# Designing a nanobody against ribosomal protein uS19

This site on small ribosomal subunit protein uS19 posed a mixed chemical problem. Leucine, isoleucine, valine and proline offered nonpolar surface to cover, but aspartates and lysines lay among them, and charged groups are costly to bury without a partner. All structures and outcomes here were computed, so the binding calls are predictions with no measured affinity behind them.

Target: MARAVWKGPFVDPSLLKKIGKLKDQSTKKPIKTWARNSTITPDFVGISFLIHNGKKFIPITISDEMVGHKLGEFAPTRQFAGHTPADKKAAAEKTPASKPGEKK

Starting nanobody: QVQLVESGGGLVQPGGSLRLSCAASGFTFSDYNMNWYRQVPGQGLEWVTSIRYSGTIYYADSVKGRFTVSRDNPKSTVSLQMNSLKPEDTGVYYCMAMDRSYNLELHWGQGTQVTVSS

Predicted starting complex, target first:
Amino acid sequence: MARAVWKGPFVDPSLLKKIGKLKDQSTKKPIKTWARNSTITPDFVGISFLIHNGKKFIPITISDEMVGHKLGEFAPTRQFAGHTPADKKAAAEKTPASKPGEKK
Amino acid sequence: QVQLVESGGGLVQPGGSLRLSCAASGFTFSDYNMNWYRQVPGQGLEWVTSIRYSGTIYYADSVKGRFTVSRDNPKSTVSLQMNSLKPEDTGVYYCMAMDRSYNLELHWGQGTQVTVSS
Repeated sequence: MARAVWKGPFVDPSLLKKIGKLKDQSTKKPIKTWARNSTITPDFVGISFLIHNGKKFIPITISDEMVGHKLGEFAPTRQFAGHTPADKKAAAEKTPASKPGEKK
Repeated sequence: QVQLVESGGGLVQPGGSLRLSCAASGFTFSDYNMNWYRQVPGQGLEWVTSIRYSGTIYYADSVKGRFTVSRDNPKSTVSLQMNSLKPEDTGVYYCMAMDRSYNLELHWGQGTQVTVSS
């Protein structure tokens, strides 16, 4: 098993490979991934993902302010009262309004 | 047909500097977003910096203020100036190109070794 937690800006190579395969699709479908510890790079902006949270896939489209964060930050393993996957994801509740390293 | 060739790696002491270069061929360079990644011993692949076709630049937090990326579209090159190097910057540095168009093709270089050690 690879190390459980990467401290640096790890990027899953298999995820990059899946992104490269989007060129073969006439419609850019969301990419399913389990790589919660993969860093969001600028090349991900505008790409839609289905990020597995341990139970189900959480849909998200990458925006510019997400760059530098991990995919798993936007697919929490716990959700409010079982009604919306909206991921206002308890992240707003558990993290600052801006992600670490984004305050200038 | 597509080639990305990195150069400029080497052995340097902590606090030192290196300048990496990536020469590209086989594609329309100005239409590609260019990236630097590094493979860290025992860790995995890490994103370092990106410079988009538009010239917009992004850095990983760990290298901000120390690294400077630039591109020269007429020469089809991207460069990475690395200052104030630390042992944790050790790794194989890869240039990566990703097509900004709807094709989203990506291409990798072979890598250049950077070692920061006293």

Residues are numbered sequentially along each chain, not by an antibody scheme, and all substitutions were in the binder. At the start, binder framework residues W47 and L45 formed backbone hydrogen bonds with target loop residues P9 and V11. CDR1 and CDR2 gathered around target P42 and D43, while CDR3 lay along the target helix containing L16, I19, L22 and K23. Each design was built from and compared with the current lead, initially this starting sequence.

## The CDR loops

Y102E/N103D in CDR3 was predicted to bind far more weakly than the starting design. Binder Y102 had only grazed target K23 and K28, and N103 had grazed target L22 and K23. Acids might seem natural partners for those lysines, yet the variant could not be placed reliably, and such faint contacts did not explain the loss.

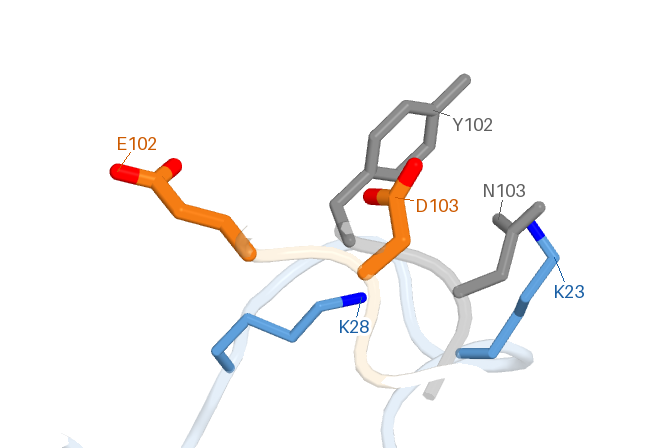
Y102E/N103D near target K23 and K28, with old side chains in gray, new ones in orange and target residues in blue. In every panel, a dashed line is a polar contact in that particular model; only those that persist from model to model count as bonds in the text.

Applied to the current lead, Y58R in CDR2 strongly disfavored predicted binding. The tyrosine had rested against target P42, D64 and V67 and hydrogen-bonded to D64. Arginine could in principle pair with that aspartate, but no dependable binding mode emerged, suggesting that charge could not replace the ring.

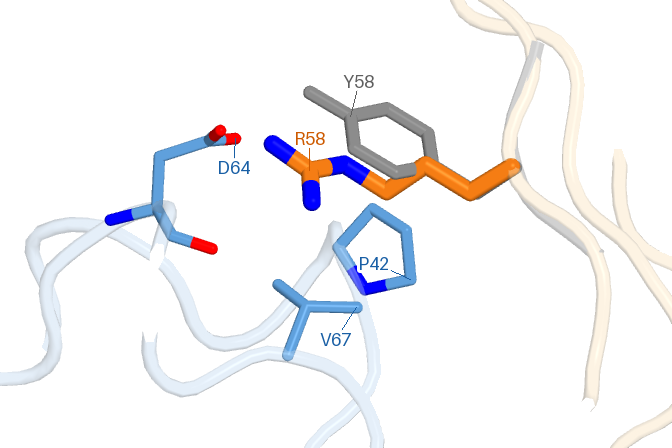
Y58R overlaid on the earlier pose, with target P42, D64 and V67.

For N33Y in CDR1, the computed call was much worse. The asparagine had hydrogen-bonded to target D43, and with tyrosine the model settled on no clear arrangement. A bulky ring may have been unable to reproduce that short polar link.

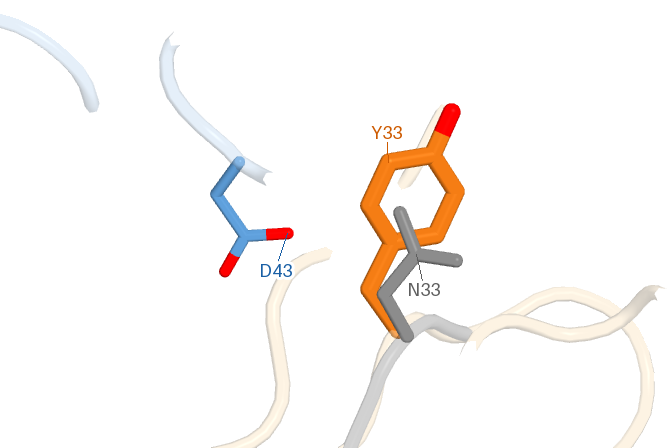
N33Y overlaid on the earlier pose, beside target D43.

## CDR3 and the target helix

S101G/L104D in CDR3 was predicted to bind more tightly, and it became the current lead. Position 101 had no lasting target contact before or after. Position 104 gave up its contact with target L22 and merely brushed target G20, while binder L106 lost G20. However, binder Y102 gained a backbone hydrogen bond with target K23. The loop apparently rearranged, though neither substitution could be credited alone.

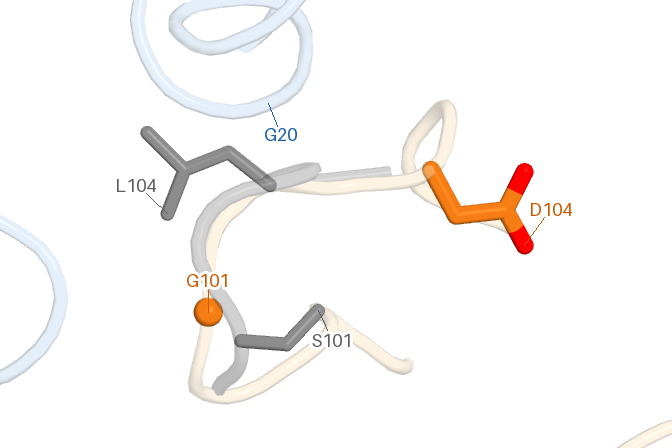
S101G/L104D near target G20, with the old binder overlaid on the new pose.

Y58E/Y102L, spanning CDR2 and CDR3, heavily disfavored binding in the model. In the current lead, binder Y102 lay against target I19, L22 and I47 and hydrogen-bonded to the backbones of target K23 and D43. Leucine removed its ring and hydroxyl, while glutamate at 58 put an acid near target D64. Either change could explain why no credible complex was found.

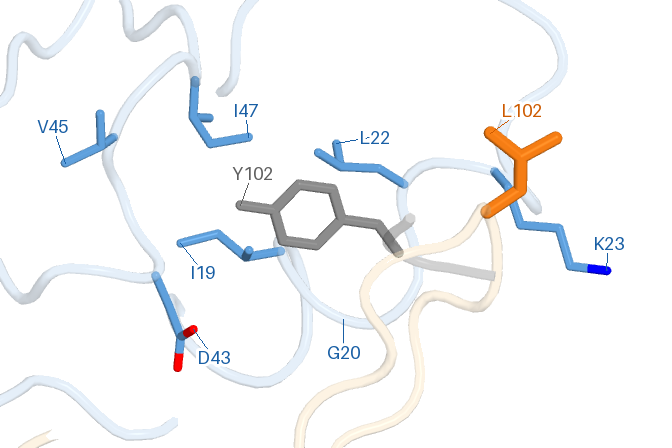
Y102L overlaid on the earlier pose, among target residues including I19, L22, K23, D43 and I47.

The prediction for N103Y was worse. The asparagine had touched target K23, whereas tyrosine found no stable partner, and neighboring binder Y102 lost target I19. The extra bulk seemed to disturb the loop without covering anything new.

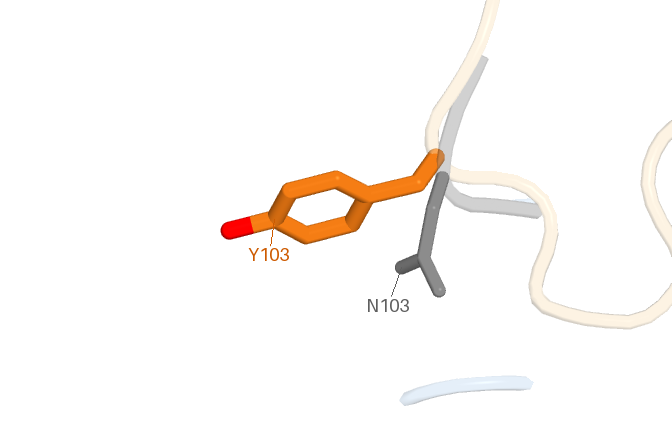
N103Y with the old binder overlaid on the new pose, and no target residue close enough to draw.

Y102E/N103D, now made in the current lead, was expected to bind far more weakly. It replaced both the well-seated Y102 ring and the asparagine touching target K23, and its position on the target was again unresolved. Adjacent acids were probably a poor match for the nonpolar patch that the ring had covered.

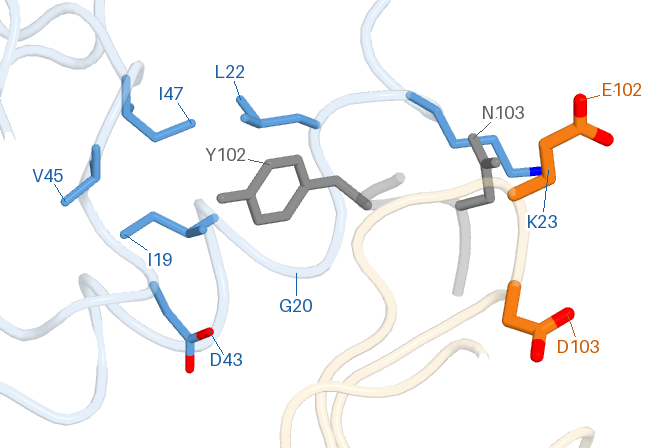
Y102E/N103D overlaid on the earlier pose, near target residues including I19, L22, K23 and I47.

D104Y favored predicted binding and was carried forward. Where aspartate had skimmed target G20, tyrosine reached target L22, K28 and the strand residue I47. A ring suits both branched hydrocarbons and the nonpolar stem of lysine. That gain apparently outweighed the losses: binder Y102 gave up target I19 and its backbone bond to K23, and binder Y58 slipped from target D64.

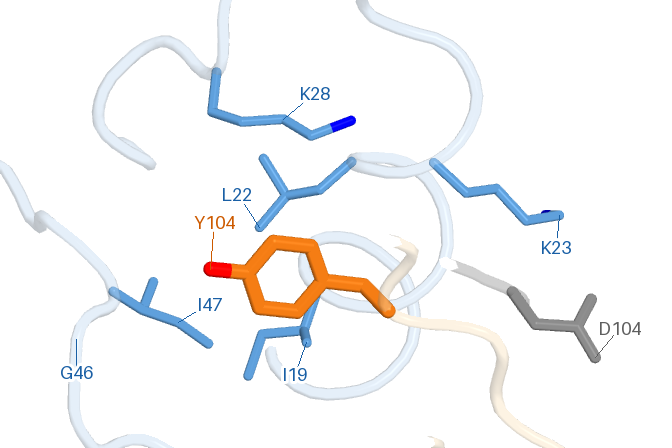
D104Y among target residues including L22, K28 and I47, with the old binder overlaid on the new pose.

## The surfaces around target P42 and I47

For Y58T, the computed call was much worse. Binder Y58 had still covered target P42 and V67, and the threonine variant yielded no trustworthy placement. Threonine kept a hydroxyl but probably lacked the reach to span those residues.

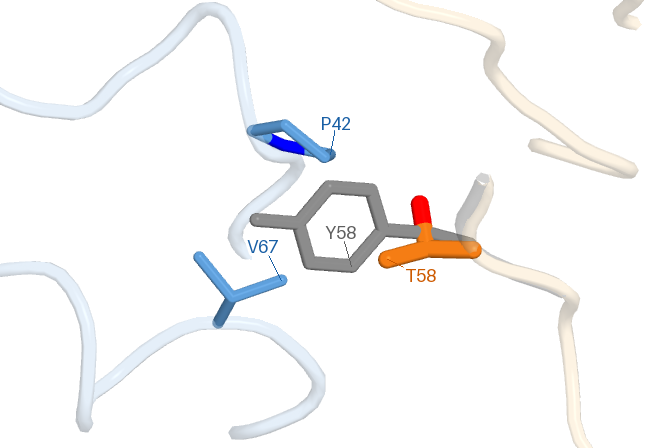
Y58T overlaid on the earlier pose, with target P42 and V67.

Y104F was predicted to bind more weakly than the current lead. Phenylalanine kept target L22, K28 and I47, and binder W47 even gained side-chain contact with target P9. The comparison pointed to the tyrosine hydroxyl, although no modelled contact accounted for its value.

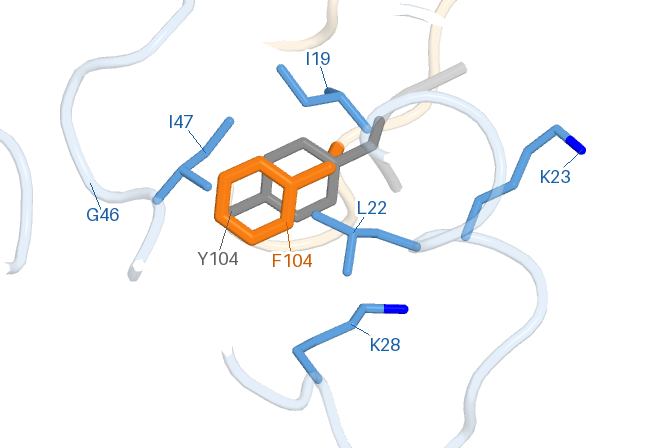
Y104F among target residues including L22, K28 and I47.

Y104W disfavored modelled binding. Tryptophan retained the same partners and added target G46, but binder R52 lost its packing against target P42, and binder M98 lost target I19. The larger ring may have gained local contact by shifting the rest of the interface.

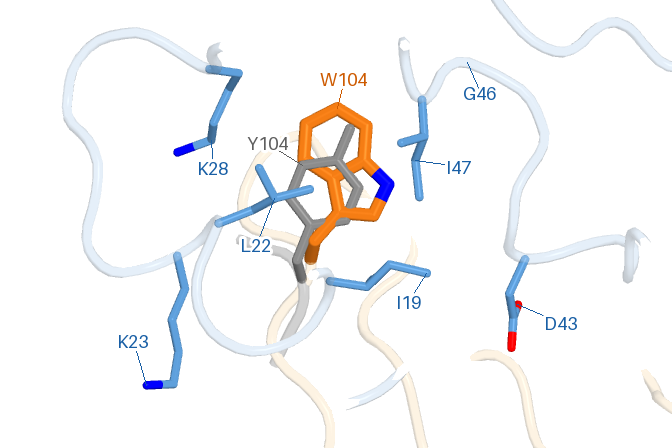
Y104W among target residues including L22, K28, G46 and I47.

The prediction for Y58M was far worse. Methionine kept target V67 but not P42, and the salt bridge from binder R52 to target D43 disappeared. A flexible nonpolar chain appeared to be no substitute for a flat ring against proline.

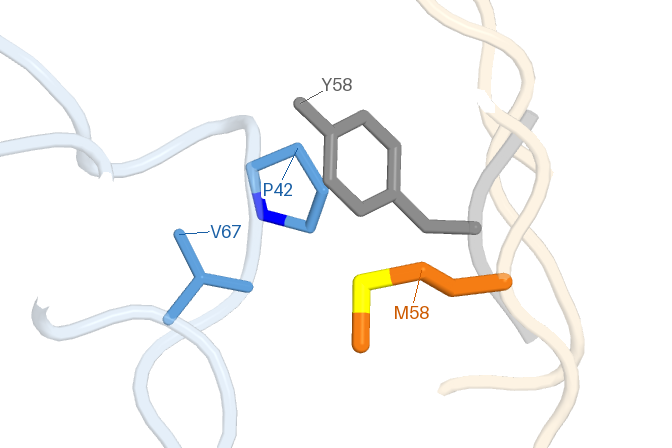
Y58M beside target P42 and V67.

N35E in CDR1 was expected to bind much more weakly. The asparagine had hydrogen-bonded to target D43, and the variant had no well-defined binding mode. Glutamate exchanged a hydrogen-bond donor for a negative charge, which probably repelled the aspartate.

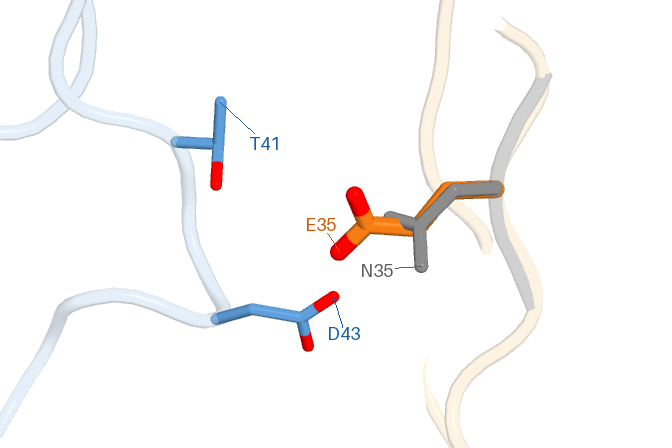
N35E overlaid on the earlier pose, near target T41 and D43.

Y58S strongly disfavored predicted binding. Serine offered little to cover target P42 and V67, and the complex could not be modelled with any certainty. As with threonine, a hydroxyl without the ring seemed insufficient.

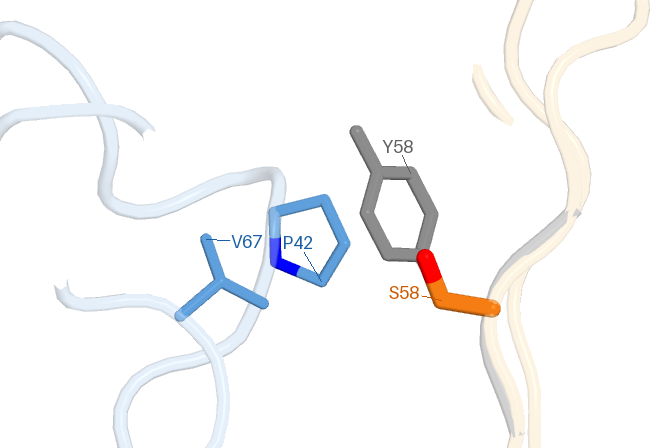
Y58S overlaid on the earlier pose, with target P42 and V67.

For Y104S, the computed call was worse. Serine abandoned target L22, K28 and I47 and only brushed G20, while binder E46 lost target P9. Binder Y102 returned to target I19 and L22, and Y58 to target D64, without compensating. The two CDR3 tyrosines may have been competing for overlapping surface.

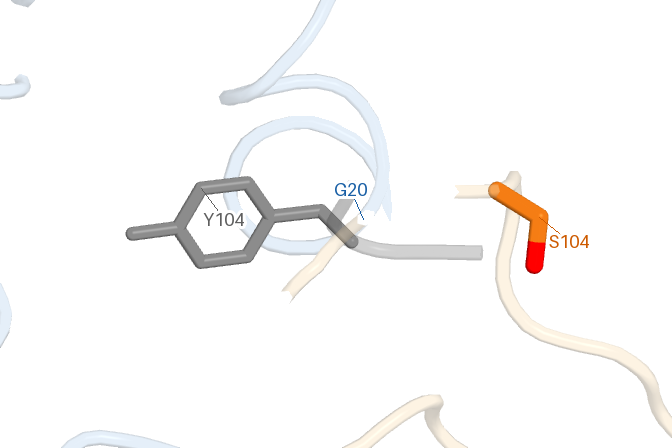
Y104S near target G20, with the old binder overlaid on the new pose.

## Around target D43

N33R was predicted to weaken binding. In the current lead, N33 had only grazed target D43, whereas arginine formed a salt bridge with it. Binder R52, however, moved its own bridge from D43 to target D64 and lost its packing against P42. Binder M98 lost target I19, though N103 gained a backbone bond to target K23. The new ion pair thus replaced an existing one, and the long side chain probably crowded its neighbors.

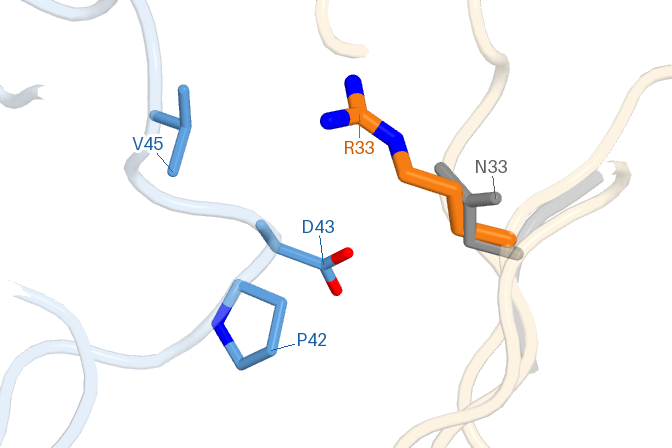
N33R near target P42, D43 and V45.

M98F in CDR3 favored predicted binding and became the current lead. Phenylalanine touched target I19 and D43, as methionine had, but binder N33 recovered its hydrogen bond to D43 and binder Y58 regained target D64. Binder R52 switched its salt bridge from D43 to D64, this time staying against target P42. The rigid ring may have seated the surrounding loops better.

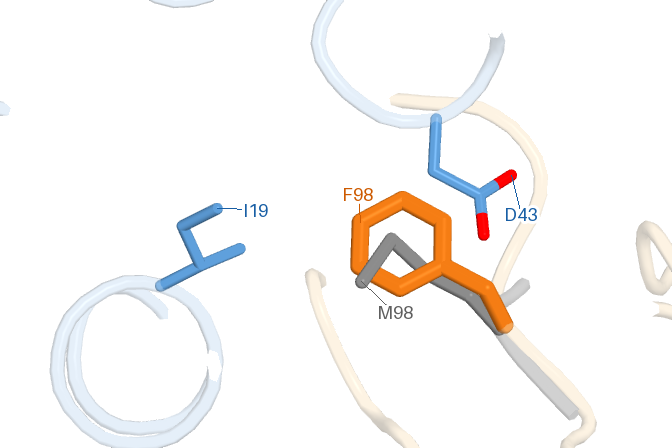
M98F beside target I19 and D43.

## The whole interface

The best design overall carried M98F/S101G/L104Y. It was predicted to bind far better than the start, although confidence in its modelled interface was only moderate.

Final nanobody: QVQLVESGGGLVQPGGSLRLSCAASGFTFSDYNMNWYRQVPGQGLEWVTSIRYSGTIYYADSVKGRFTVSRDNPKSTVSLQMNSLKPEDTGVYYCMAFDRGYNYELHWGQGTQVTVSS

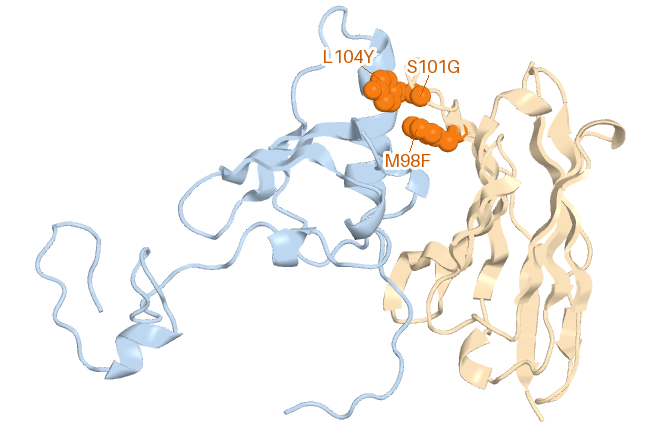
The final complex, with the target in pale blue, the binder in pale orange and side chains that differ from the start as orange spheres.

The predictions favored aromatic cover for the target's nonpolar patches: binder Y58 over target P42 and V67 with a hydrogen bond to D64, binder F98 against target I19, and binder Y104 across target L22, K28 and I47. They favored small neutral donors, binder N33 and N35, at target D43, with binder R52 paired to target D64. Binder G101 was retained but never tested alone. The framework, also untested, supplied backbone bonds from L45 and W47 and placed Y37 and W108 against target L16.

The predictions argued against replacing tyrosine at binder positions 58 or 104, against bulky residues at 33 or tyrosine at 103, and against an acid at 35 or paired acids at 102 and 103. On this target, they favored side chains that fitted alongside their neighbors over charges that merely looked complementary.